# Mutating a minibinder against a Rhizobium DUF4440 protein

The surface this binder covers is made mostly of strands and loops, and mixes charged, polar and hydrophobic side chains. It belongs to the target, a DUF4440 domain-containing protein from Rhizobium. The binder has 76 residues, with a loop joining its second and third helices.

Target sequence: MTVEYELLEAERALYDAMVRKDIGALEGILHSDLIFVHSTALVEDRPAYLASVAANRYRYESIVPRPGGITRAYGDFALMSAEVDMNATLHVQVVLGWVREASRWLLVLRHAARIP

Starting binder: NPVSNLSPEKRREIERDVEELLREAVARLRARGVTFSEADLRELRATIFRQLAASPFEGPMNEMAVIAALELVARR

All structures and outcomes here are computed, and no experiment backs them. Each mutant is compared with the baseline, the best design up to that point. Mutations always refer to the binder.

## E63N/M64E

Problem: What happens when E63N/M64E moves a negative charge one step along helix 3?

Solution: The pair is expected to hurt. E63 lies against target L42, while M64 has no lasting partner. The mutant cannot be placed reliably, so its contacts offer no explanation, and the baseline stays.

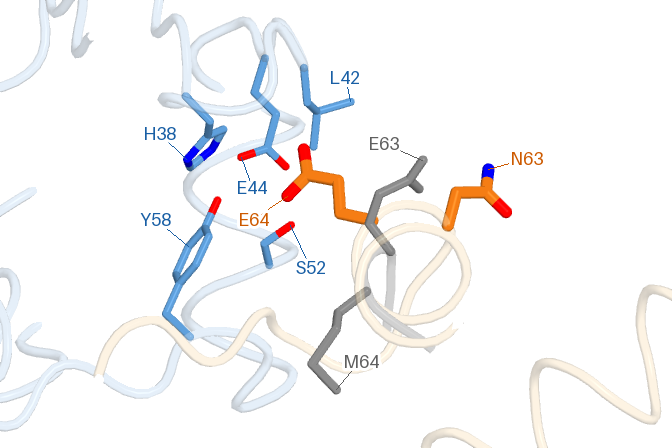
E63N/M64E overlaid on the earlier pose near target H38, L42 and E44, with old side chains gray, new ones orange and target residues blue. These views use one predicted model apiece and draw its polar contacts as dashes; the text follows the consensus of the predictions, so the two can differ.

## S55G/M64E

Problem: How does M64E fare alongside the loop mutation S55G?

Solution: The modelled interface deteriorates. Glycine removes the side chain of S55, which rests on target N87, and no dependable pose emerges. M64E is common to both setbacks, but neither isolates it.

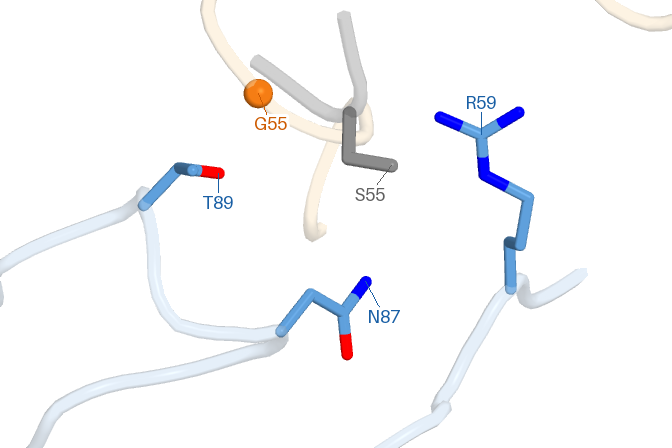
S55G near target R59, N87 and T89.

## P56A/M61L

Problem: What does P56A/M61L do to the loop?

Solution: It is predicted to diminish binding. P56 only grazes target L90 and R114. M61 leans on target R57 and R59 and forms a backbone-to-backbone hydrogen bond with R57. Losing proline may loosen the loop, but the mutant's placement is too uncertain to tell.

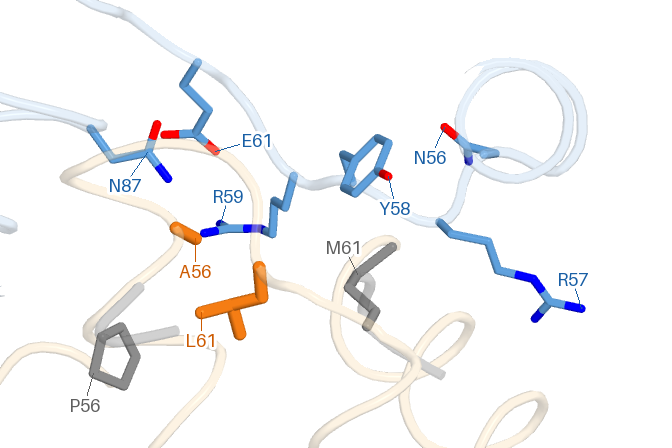
P56A/M61L overlaid on the earlier pose near target R57, R59 and N87.

## S55G/P56A/E63N

Problem: What comes of combining S55G, P56A and E63N?

Solution: The modelled interface improves, and this becomes the baseline. G55 hydrogen-bonds through its backbone to target N87, and A56 still brushes target L90. N63 keeps the contact with target L42 and adds a hydrogen bond to target T40, a natural partner for its amide.

Binder E58 gains a backbone hydrogen bond to target Y60 and packing with target R110 and A112, while leaving target L90. Binder F57 leaves target T40. A more flexible loop may settle differently, though no single mutation earns the credit: each also appeared in a losing pair.

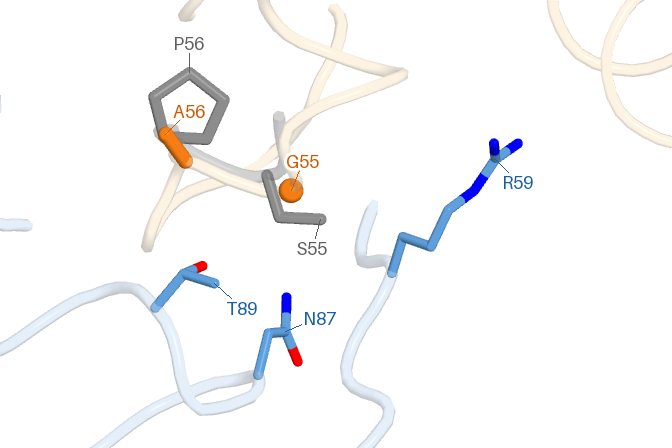
S55G/P56A near target R59, N87 and T89.

## E20R/A56S

Problem: How does the design respond to E20R in helix 1 with A56S in the loop?

Solution: The pair is expected to hurt badly. E20 sits at the fringe of target R57, and A56 at the fringe of target L90. The mutations would bring like charges together and a hydroxyl near a hydrophobic group. Both are plausible costs, but there is no trustworthy pose to check.

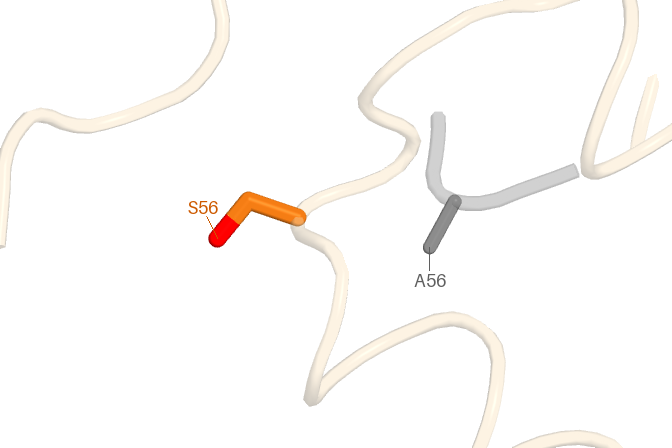
A56S overlaid on the earlier pose, with no target residue close enough to draw.

## N63Y/M64H

Problem: What if N63Y/M64H puts aromatic rings on helix 3?

Solution: The modelled interface deteriorates sharply. N63 hydrogen-bonds to target T40 and touches target L42, and in this baseline M64 also meets T40. Rigid rings may fit poorly here, although the mutant's position is unresolved.

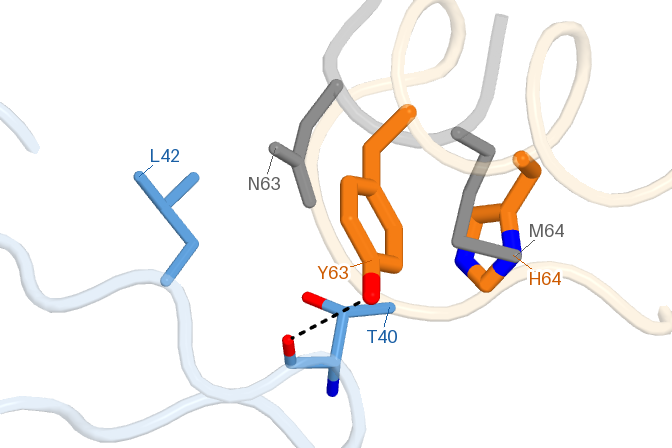
N63Y/M64H near target T40 and L42.

## M61L/I67V

Problem: What is the effect of two conservative swaps, M61L in the loop and I67V in helix 3?

Solution: They are predicted to boost binding, and both are carried forward. L61 keeps the backbone bond to target R57 and the packing with target R59, but no longer packs against R57. V67 touches target T40 as isoleucine did.

Elsewhere, binder K10 is no longer close to target R59. Easing that repulsion between positive charges may contribute, but the two mutations cannot be judged separately.

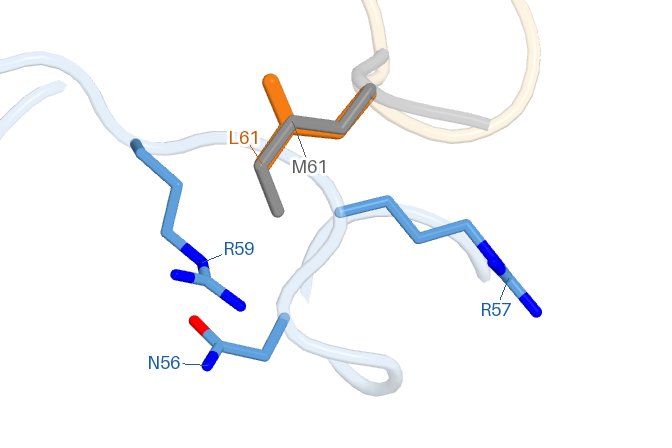
M61L near target N56, R57 and R59.

## F57E/L61Y

Problem: How does the loop take F57E/L61Y?

Solution: Predicted binding diminishes greatly. Binder F57 and L61 both lie against target R59. Glutamate might seem a good match for arginine, but arginine also offers a hydrocarbon stem for nonpolar packing. Losing that packing or crowding it with tyrosine could matter, though the mutant has no credible pose.

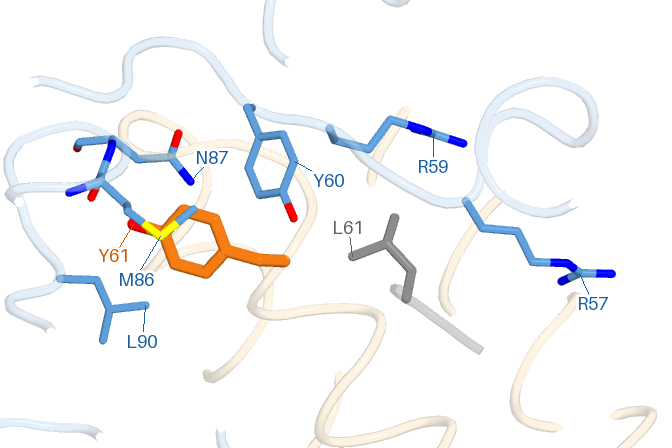
L61Y overlaid on the earlier pose near target R57, R59 and Y60.

## D17S/A54E

Problem: What follows when D17S removes an acid from helix 1 and A54E adds one to helix 2?

Solution: The exchange is expected to hurt considerably. D17 forms a salt bridge with target R59, which neutral serine cannot do. A54 hydrogen-bonds through its backbone to target T89, an approach that a long side chain might obstruct. The mutant finds no reliable placement.

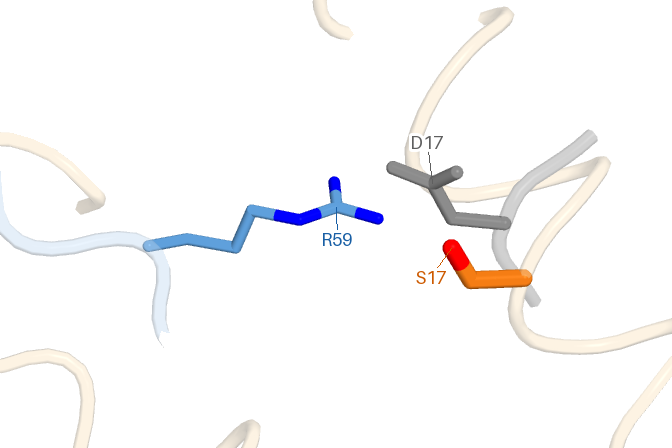
D17S overlaid on the earlier pose beside target R59.

## D17L/E58Y

Problem: What if D17L/E58Y replaces acids in helix 1 and the loop with uncharged residues?

Solution: The modelled interface deteriorates severely, leaving no clear pose. Leucine cannot keep the salt bridge to target R59. E58 hydrogen-bonds to target H38 and S39, forms a salt bridge with target R110, and nestles against target M86 and A112. Tyrosine has neither the charge nor the shape to reproduce that network.

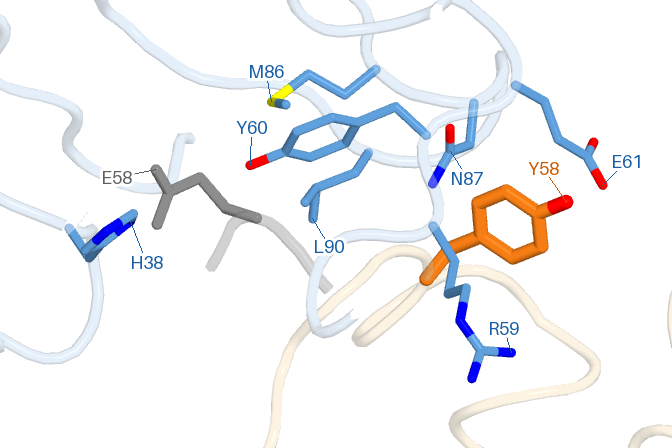
E58Y overlaid on the earlier pose near target H38, Y60 and M86.

## E58Y/N62R

Problem: How does E58Y fare with N62R, at the start of helix 3?

Solution: This too is predicted to diminish binding steeply. The E58 carboxylate is gone again, and N62, which touches target R57, takes on a potentially repelling charge. The pose is again uncertain. These setbacks suggest that E58 matters, though it is never changed alone.

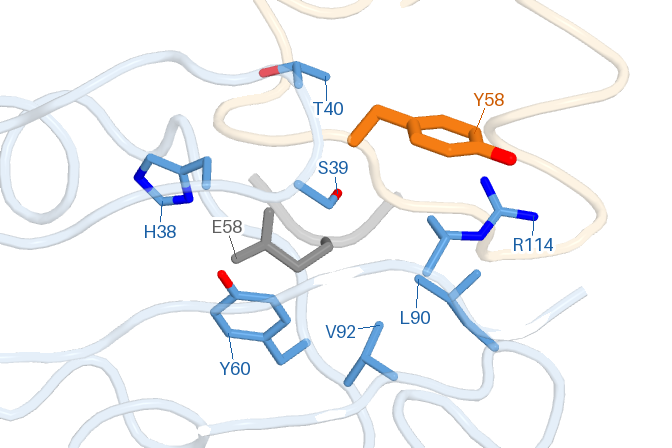
E58Y overlaid on the earlier pose near target H38, S39 and T40.

## M64E/L70E

Problem: What does M64E/L70E achieve by making helix 3 more acidic?

Solution: The pair is expected to help, and it joins the baseline. Neither M64 nor L70 has a persistent partner beforehand. E64 now forms a salt bridge with target R114, while E70 makes no lasting contact. Binder G55 gains a backbone hydrogen bond to target T89.

Charge pairing is a plausible reason for the gain. However, M64E also appeared in two losing mutants, so its value may depend on the surrounding sequence or on L70E.

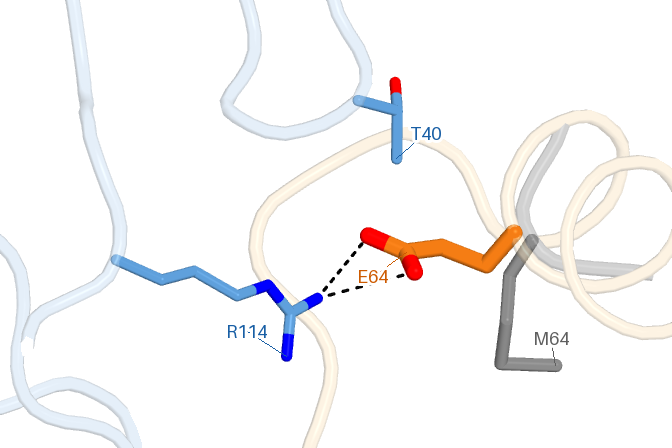
M64E near target T40 and R114.

## N62P/L72W

Problem: How do N62P and L72W, toward opposite ends of helix 3, affect the design?

Solution: The modelled interface improves, giving a new baseline. P62 gives up the contact N62 made with target R57, and position 72 has no regular partner before or after. Binder E64 gains packing with target T40. The G55 bond to target T89 disappears, as does the packing of F57 with target R59 and of E58 with target S39.

These contacts do not explain the gain. Proline often suits the first turn of a helix and may steady the binder's own shape.

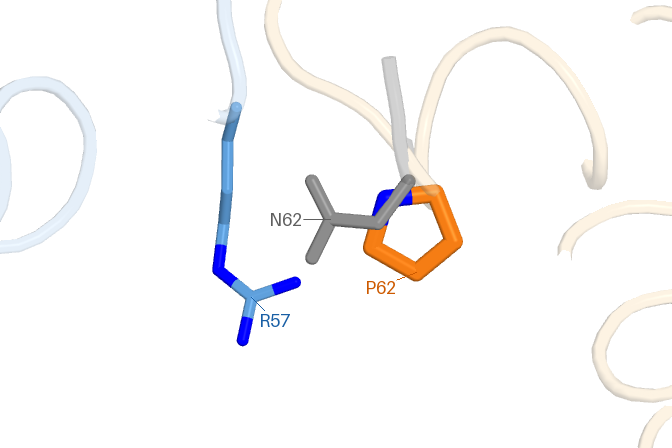
N62P beside target R57.

## P60V/L61D

Problem: What happens when P60V/L61D alters the end of the loop?

Solution: It is expected to hurt a great deal. P60 fits against target H38, L42 and Y58, and valine lacks its backbone-locking ring. Aspartate could attract target R59 but sacrifices leucine's nonpolar contact with it. With no convincing pose, either cost remains an inference.

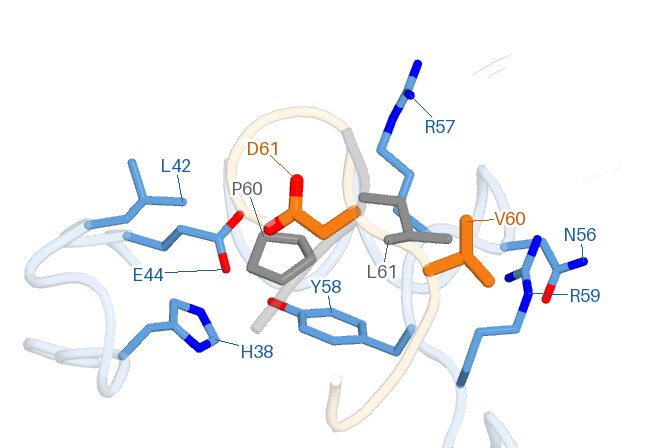
P60V/L61D overlaid on the earlier pose near target H38, L42, Y58 and R59.

## F57Y/L61Q

Problem: What is the result of making the loop more polar with F57Y/L61Q?

Solution: Predicted binding diminishes markedly. F57 now only skims target R59, Y60, N87 and L90, while L61 still presses against R59. The mutant cannot be positioned with confidence. Tyrosine, aspartate and glutamine at 61 all occur in losing pairs, hinting at a preference for an aliphatic side chain.

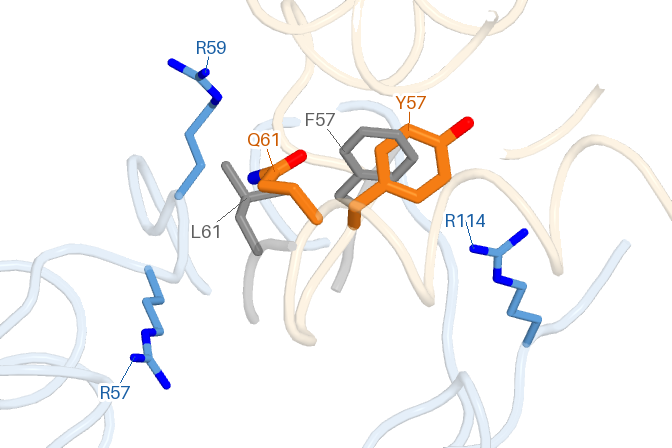
F57Y/L61Q near target R57, R59 and R114.

## A54R/P60M

Problem: How do the longer side chains of A54R/P60M fare in helix 2 and the loop?

Solution: The modelled interface deteriorates drastically, with no settled pose. Arginine may disturb the backbone bond from A54 to target T89. Methionine is hydrophobic, but like valine it may lack the rigid shape that proline presents to target H38, L42 and Y58.

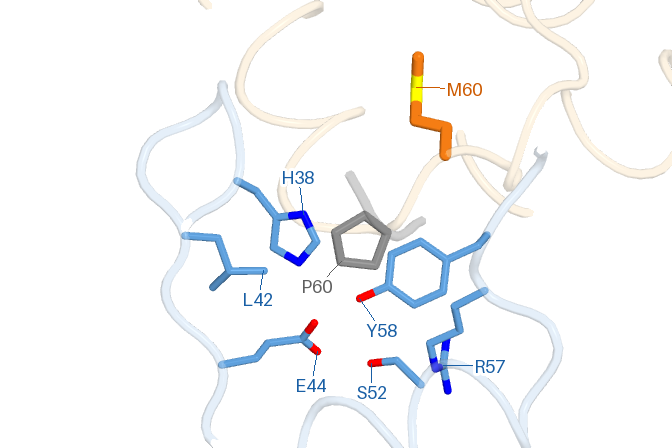
P60M overlaid on the earlier pose near target H38, L42 and Y58.

## The final design and what the target wants

The best design carries S55G/P56A/M61L/N62P/E63N/M64E/I67V/L70E/L72W. Its modelled interface is confident and far better than the starting one.

Final binder: NPVSNLSPEKRREIERDVEELLREAVARLRARGVTFSEADLRELRATIFRQLAAGAFEGPLPNEAVVAAEEWVARR

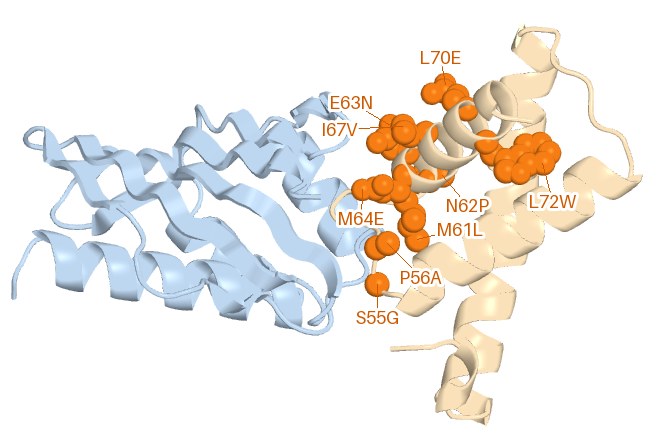
The final complex, with the target pale blue, the binder pale orange and the mutated side chains as orange spheres.

The predictions favor an interface centered on the binder's loop. Glutamate at 58 engages target H38, S39 and R110, and proline at 60 fits against target H38, L42 and Y58. Leucine at 61 rests on target R59 while its backbone bonds to target R57. Small residues at 54, 55 and 56 present backbone groups to target T89, N87 and R114, respectively.

Around the loop, the models favor complementary charges, pairing binder D17 with target R59 and binder K10 with target E61. Binder N63, E64 and V67 gather around target T40, with asparagine supplying a hydrogen bond. The salt bridge from E64 to target R114 is absent from the final model, so it appears dispensable.

The predictions disfavor mutants that remove the acids at 17 or 58, replace P60 or F57, make 61 polar, enlarge 54, put rings at 63 and 64, or add arginine near target R57. Every mutation was tested in company, so these preferences are best read as applying to combinations.